# Mutating a minibinder against glutaredoxin-related protein 5

The binder covers a largely helical surface of mitochondrial glutaredoxin-related protein 5, where a hydrophobic patch is bordered by polar and charged side chains. All structures and binding changes here are computed, and none has been checked by experiment.

Target sequence: MSRVFLTTARFLRTQGARSAFLRALSSEAADTGSREHIDGLVKKDKVVVFMKGVPQQPMCGFSNAVVQILRMHGVDNYSSYNVLEDENLRQGIKDYSSWPTIPQVFLSGEFVGGCDILLQMHQNGDLVEELQKVGIRSALLDKQPDTDKDKQ

Starting binder sequence: SSSPEQTARIAYFMYEGFIKEFPDDKKFLAEAKKEYDKYINSKGYSEKPLKNFLTLMFKKDEEND

In silico complex, binder last:
């Protein structure tokens, strides 16, 4: 490794390619919290969630609530990122969204909100509409919204 | 499209997660449970206990973030 690297560095230094090579190495090693990295994460999937823990084992109450809301809508297949494993990512997502808390939910690259906003949208029916905008049909449309009123 | 019963269920899942996160903070858990119980036992699912519950959860999260 180091002998190959030294030989490559000597070859590249006269053409400016050394600077581009070093920049690429630095970018890969340092950038989990960068706007560019996070922008790529949130745009990869229709639903992307930054949370404490994983969907199978949420590690905080707000992350658990978000997972359960999505489950109520039939959304079980989404990308999630456990910020407890990467402090650069944890701080970076807060800077990216300008939102100070975890969890954070994105739909097709657009920040929707944290737990309080997602709960409010669930309660008022807006989450059904936002999911539809990204091509996801909420399972709640199959559950007859007035069933609780009719079953006394 | 959501019912008060669905909201109560989400609030309980939230509380359950806080039990796992802060199992030894018995004062916080007791205060939160009290507001949750006020919410589910209120006629018409009064929103004030739910807001108090959520305030306790957000404050706890900020103190430990």
């Amino acid at each position: 490794m180091s002998r190959v690297f030294l030989t490559t560095a000597r070859f590249l230094r006269t053409q400016g390619a050394r600077s581009a090579f070093l920049r690429a190495l630095s970018s890969e090693a340092a950038d989990t919290g960068s706007r560019e990295h996070i922008d790529g994460l949130v745009k990869k999937d229709k639903v992307v969630v930054f949370m404490k823990g994983v969907p199978q084992q949420p590690m905080c109450g707000f992350s658990n609530a978000v997972v359960q809301i999505l489950r109520m809508h039939g959304v079980d297949n989404y990308s999630s990122y456990n910020v407890l494993e990467d402090e650069n990512l944890r701080q970076g997502i807060k800077d990216y969204s300008s939102w100070p808390t975890i969890p954070q939910v994105f739909l097709s690259g657009e920040f929707v909100g944290g737990c309080d906003i997602l709960l409010q949208m669930h309660q008022n029916g807006d989450l059904v509409e936002e999911l539809q905008k990204v091509g996801i049909r909420s399972a709640l449309l199959d559950k007859q919204p007035d069933t609780d009123k009719d079953k006394q | 499209s959501s019912s008060p019963e669905q909201t109560a269920r989400i609030a309980y899942f939230m509380y359950e997660g806080f039990i796992k996160e802060f199992p030894d903070d018995k004062k916080f858990l007791a205060e939160a449970k009290k507001e949750y119980d006020k919410y589910i036992n209120s006629k018409g699912y009064s929103e004030k206990p739910l807001k108090n519950f959520l305030t306790l959860m957000f404050k706890k999260d900020e103190e430990n973030d």

The 65-residue binder lays helix 1 across target A65, I69, M72 and L119, while helix 3 meets target F62 and D116. Each mutant is built on the incumbent, the best design so far, and compared with it. Mutations always belong to the binder.

## E5R and E21K

In helix 1, E5 has no lasting target contact and E21 rests against target C60. What if both become positive?

Predicted binding is much weaker, with no reliable bound structure. Lysine may be repelled by nearby target K52, but the two charge reversals cannot be judged separately.

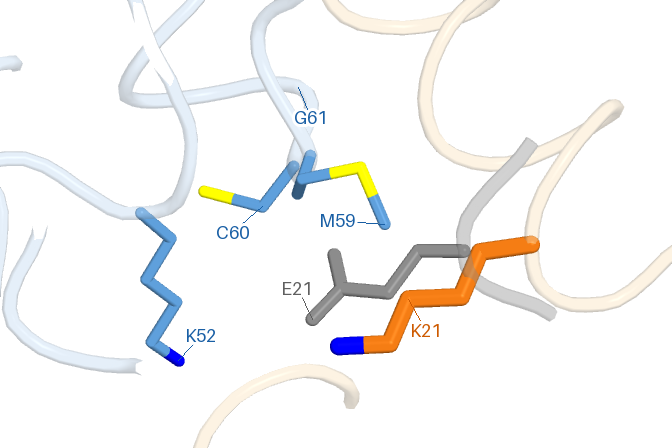
E21K is shown near target K52, M59, C60 and G61, with the old side chain gray, the new one orange and target residues blue. In every panel, a dashed line is a polar contact in that particular model; the discussion ignores those that don't recur across predictions.

## E21D

Can a shorter acid replace E21 against target C60?

Computed binding goes down, and the binder's placement becomes uncertain. Aspartate keeps the charge but may lack the reach for this contact.

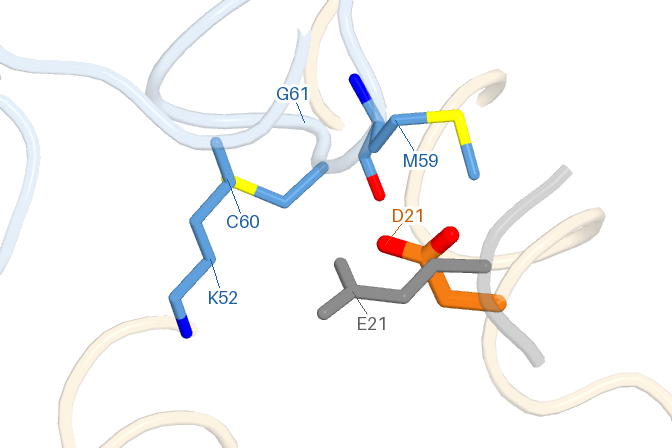
E21D appears beside target K52, M59, C60 and G61.

## F58V

F58, in helix 3, touches target F62 and D116. How does a smaller hydrophobic residue fare?

The mutation is predicted to be neutral and is not kept. Valine still meets target F62 but leaves D116, suggesting that a ring against that acid contributes little.

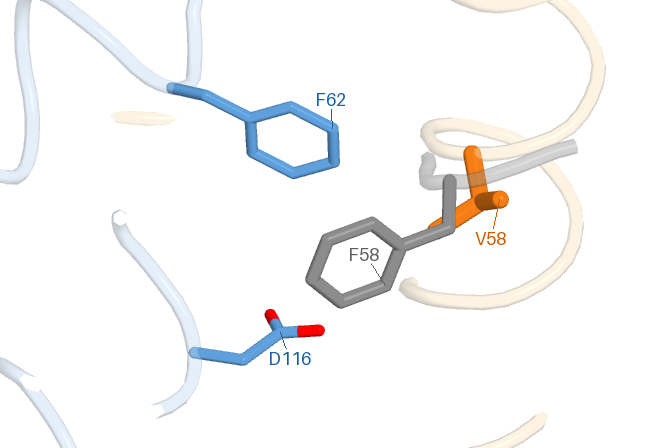
F58V is shown with target F62 and D116.

## G17Q and D61Y

G17 in helix 1 grazes target C60, G61 and N64, while D61 in helix 3 forms a salt bridge with target K52 and touches F62. What do larger side chains do?

Computed binding stays about level, so the incumbent remains. Glutamine hydrogen-bonds to the backbone of target P58 and contacts M59, C60 and G61; tyrosine lies against target C60 and F62. These contacts may offset the lost salt bridge.

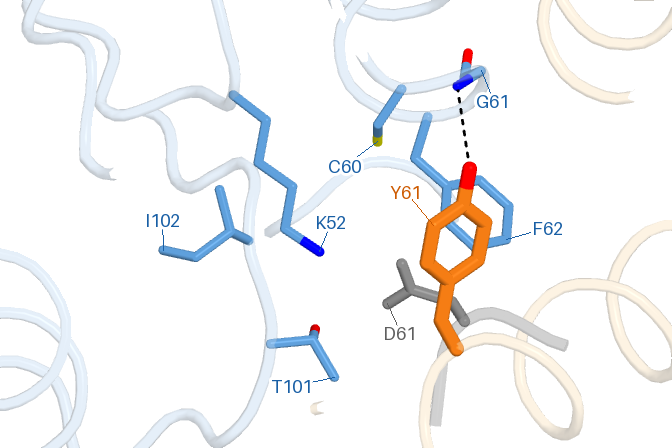
D61Y appears among target K52, C60, F62 and I102.

## I10M and F18V

In helix 1, I10 nestles among target A65, I69, M72, L119 and H122, and F18 covers target G61 and F62. Can other hydrophobic shapes serve?

This mutant underperforms badly in silico and yields no trustworthy complex. Methionine may fit the patch poorly, valine may leave a gap, or both.

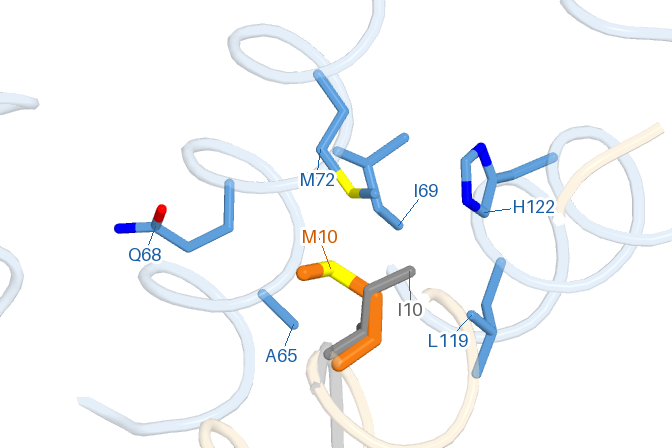
I10M is drawn with target A65, I69, M72, L119 and H122.

## E21Q

What if E21, against target C60, keeps its length but loses its charge?

Predicted binding is stronger, and E21Q is carried forward. Glutamine retains the contact. A neutral amide probably costs less to shield from water, which also fits the results with aspartate and lysine.

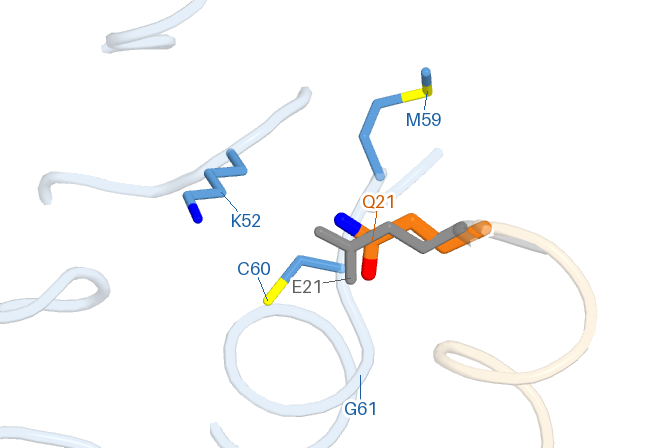
E21Q is shown beside target K52, M59, C60 and G61.

## S3I and F13Y

S3, at the start of helix 1, has no stable partner, while F13 touches target Q68 and makes a backbone hydrogen bond to N64. What follows from enlarging both?

Computed binding goes up sharply, and this mutant becomes the incumbent. Isoleucine reaches target Q123, and tyrosine preserves the old contacts. Binder Q6 takes over from S2 against target H122, adding a hydrogen bond. The helix end may be better seated, though neither mutation can claim the gain alone.

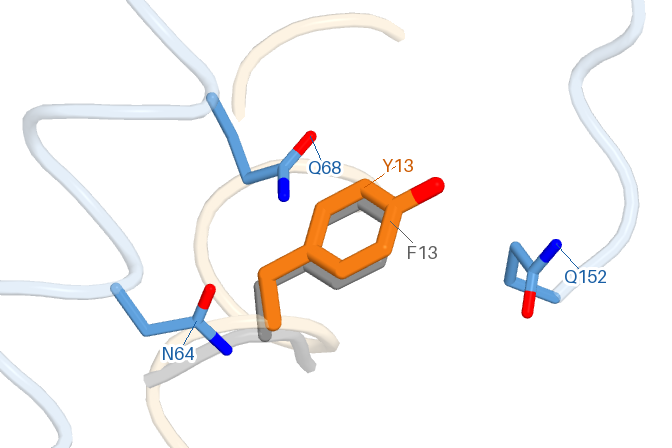
F13Y appears with target N64, Q68 and Q152.

## T7Q and G17L

T7 in helix 1 hydrogen-bonds to target Q123, and G17 skims target C60, G61 and N64. How does added bulk affect them?

The mutant is far less likely to bind, by the model. Yet glutamine keeps the bond and adds target L119, while leucine touches target P58 through G61 and N64. These extra contacts do not explain the decline.

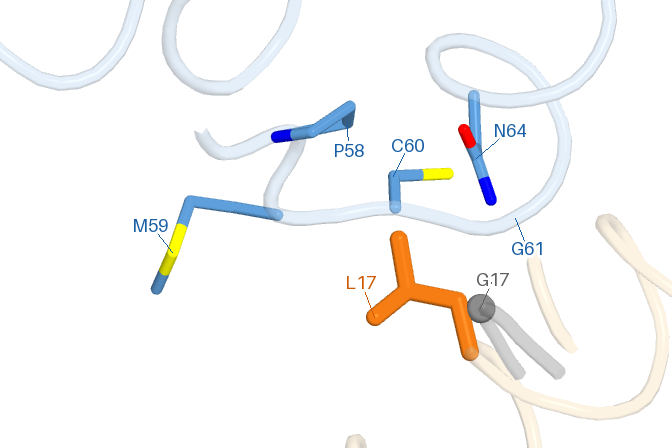
G17L is drawn with target P58, M59, C60, G61 and N64.

## Y13N and D61W

Y13 meets target N64 and Q68, and D61 meets target K52 and F62. What if the first gives up a ring and the second becomes aromatic?

The pair is predicted to be strongly deleterious, leaving no dependable binding arrangement. Asparagine may cover target Q68 poorly, and tryptophan cannot form the salt bridge.

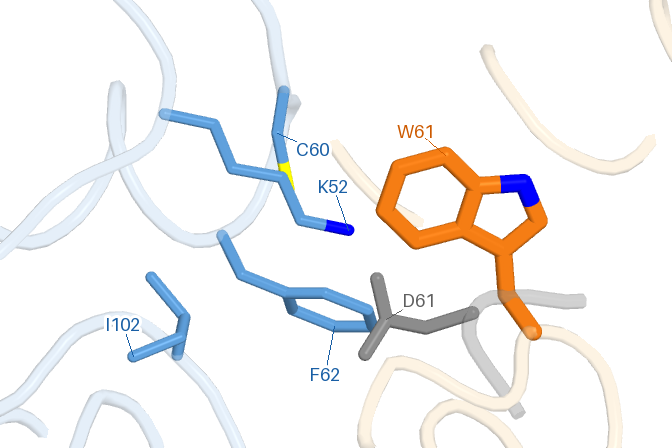
D61W appears near target K52, C60, F62 and I102.

## I10V and D65V

I10 occupies the hydrophobic patch, and terminal D65 forms salt bridges with target K52, R90 and K94. Does valine suit these sites?

Predicted binding is weaker. Binder V10 loses target H122 while keeping its other partners, and V65 only brushes target R90 and K94. Shorter reach or lost charge pairing could be responsible.

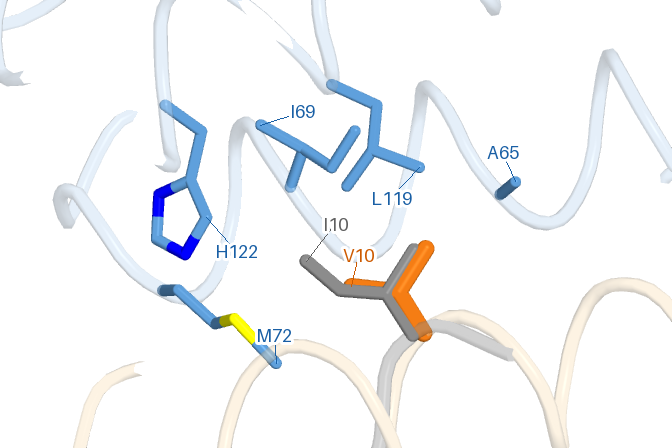
I10V is shown among target A65, I69, M72, L119 and H122.

## Y12K and D61L

Y12 in helix 1 has no persistent target contact, whereas D61 pairs with target K52 and touches F62. How do lysine and leucine compare?

Computed binding drops steeply. Lysine stays off the interface, leucine trades the salt bridge for contact with target C60, and binder D65 loses target K94. Since the mutant containing D61Y was neutral, losing the bridge at position 61 may be only part of the cause.

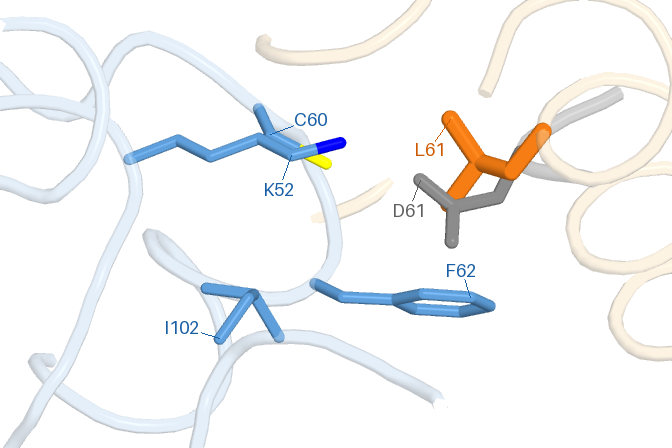
D61L is drawn beside target K52, C60, F62 and I102.

## E16I and F58K

E16 in helix 1 lightly touches target N64, and F58 lies against target F62 and D116. What happens on removing an acid and adding a base?

This mutant outperforms the incumbent in silico, and both mutations are kept. Isoleucine has no steady partner, while lysine forms a salt bridge with target D116. Binder L54 regains target L119, although D65 loses target K52. The new charge pair is a plausible cause, but it is not tested alone.

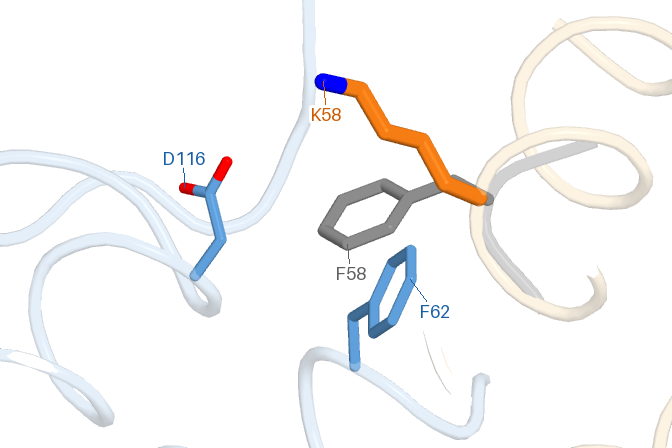
F58K appears with target F62 and D116.

## L54V

L54 in helix 3 leans on target L119. Does its length matter?

Predicted binding is essentially unchanged, and leucine stays. Valine loses that contact and merely grazes target F62, while binder K58 settles against target F62 and D116, perhaps compensating.

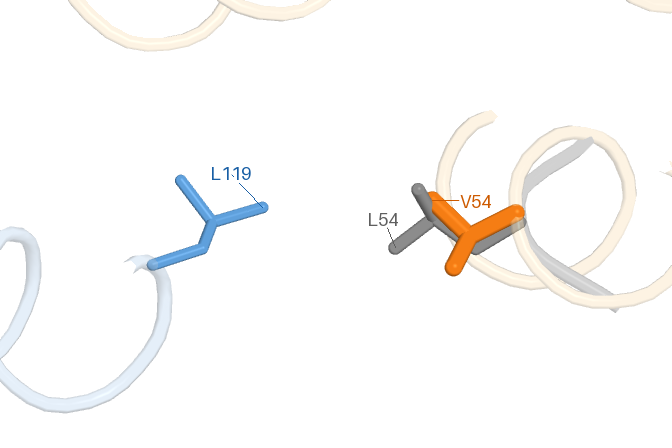
L54V is shown near target L119.

## I10M and M14I

I10 spans the hydrophobic patch, and M14, one turn along, touches target F62 and A65. Can they exchange side chains?

The swap is predicted to be highly deleterious. Methionine at position 10 misses target A65 and H122, isoleucine at 14 adds target G61, and binder R9 loses target M72. Composition is unchanged, so side-chain shape probably matters.

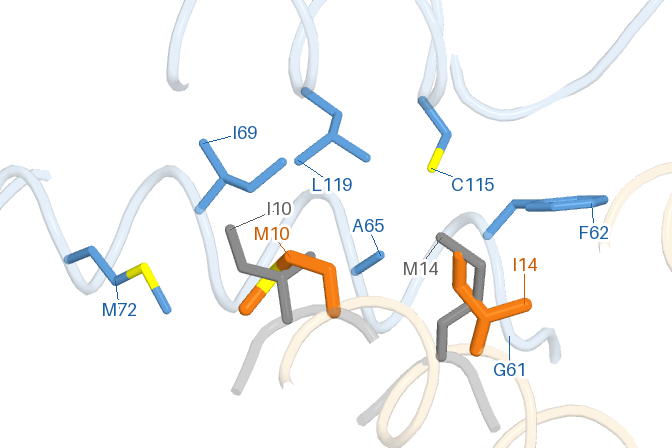
I10M and M14I appear with target G61, F62, A65, I69, M72 and L119.

## M14N and L50T

M14 contacts target F62 and A65, while L50 in helix 3 scarcely reaches target Q123. What do polar replacements do?

By the model, binding becomes much less likely, and no convincing complex emerges. Asparagine probably suits the nonpolar surface poorly, and threonine may destabilize its helix.

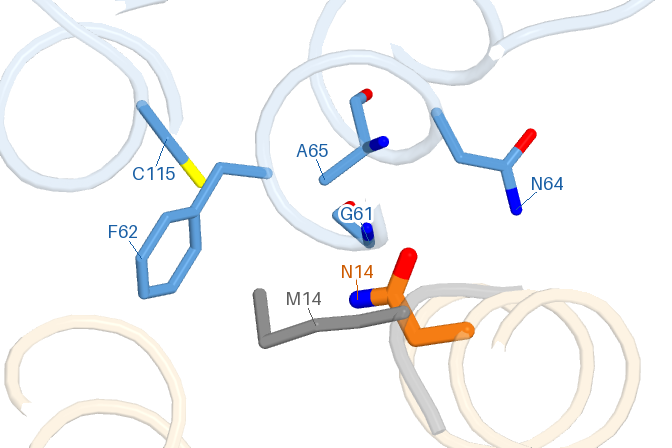
M14N is drawn among target G61, F62, N64, A65 and C115.

## F18L

F18 rests on target G61 and F62. Can leucine stand in for the ring?

Computed binding goes down. Leucine barely reaches target G61, and binder I10, M14 and L54 lose target H122, F62 and L119, respectively. The ring seems to help seat the wider interface.

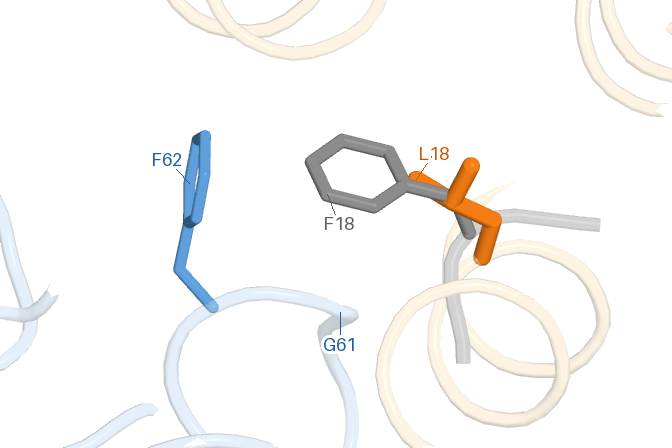
F18L is shown with target G61 and F62.

## Q6H and F18Y

Q6 touches target M72 and hydrogen-bonds to H122, while F18 covers target G61 and F62. How do histidine and tyrosine fare?

Predicted binding is far weaker. Tyrosine keeps the ring's contacts, but histidine retains only target M72, and binder T7 loses its hydrogen bond to target Q123. The missing bonds may be responsible, though the added hydroxyl could also carry a cost.

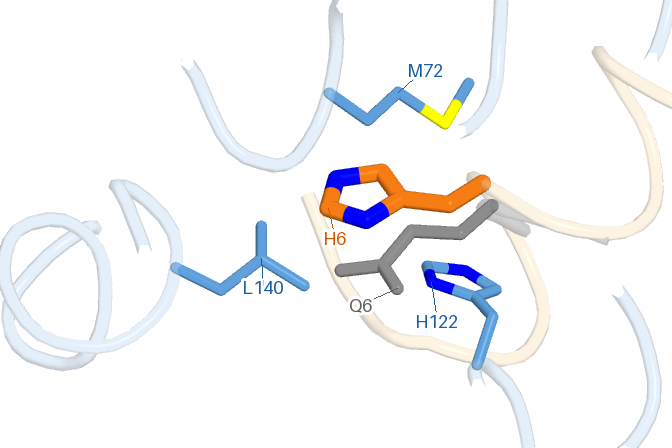
Q6H appears near target M72, H122 and L140.

## Q6D and M57I

Q6 engages target M72 and H122, and M57 in helix 3 touches target F62. What if both are shortened?

The mutant underperforms by a wide margin in silico. Isoleucine still meets target F62, but aspartate loses target H122. That loss echoes Q6H and suggests a role for glutamine's hydrogen bond, although neither mutant isolates it.

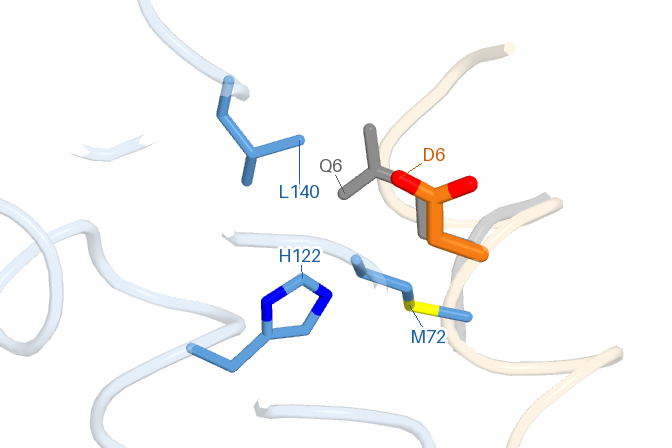
Q6D is drawn near target M72, H122 and L140.

## The design with S3I, F13Y, E16I, E21Q and F58K

The best design overall carries these five mutations, and its predicted binding is much stronger than that of the start.

Final sequence: SSIPEQTARIAYYMYIGFIKQFPDDKKFLAEAKKEYDKYINSKGYSEKPLKNFLTLMKKKDEEND

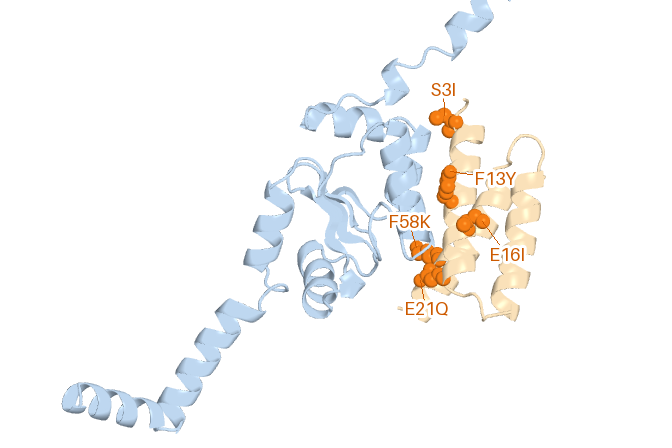
The final complex shows the target in pale blue, the binder in pale orange and side chains that differ from the start as orange spheres.

Against this target, the predictions favor a closely fitted hydrophobic center: isoleucine at binder position 10, methionine at 14 and phenylalanine at 18, together covering target F62, A65, I69, M72 and L119. Position 54 tolerates a smaller residue.

Around that center, they favor glutamine at 6 for target H122, threonine at 7 for target Q123 and neutral glutamine at 21 beside target C60. Isoleucine at 3 and tyrosine at 13 are favored as a pair. Complementary charges appear to suit the edge, with lysine at 58 facing target D116 and aspartate at 65 facing target R90 and K94.

The predictions argue against charge at 21 and a smaller side chain at 18. Less certainly, because the mutations come in pairs, they also disfavor reshaping position 10, making 14 polar, placing leucine at 17 and giving up the hydrogen bond to target H122.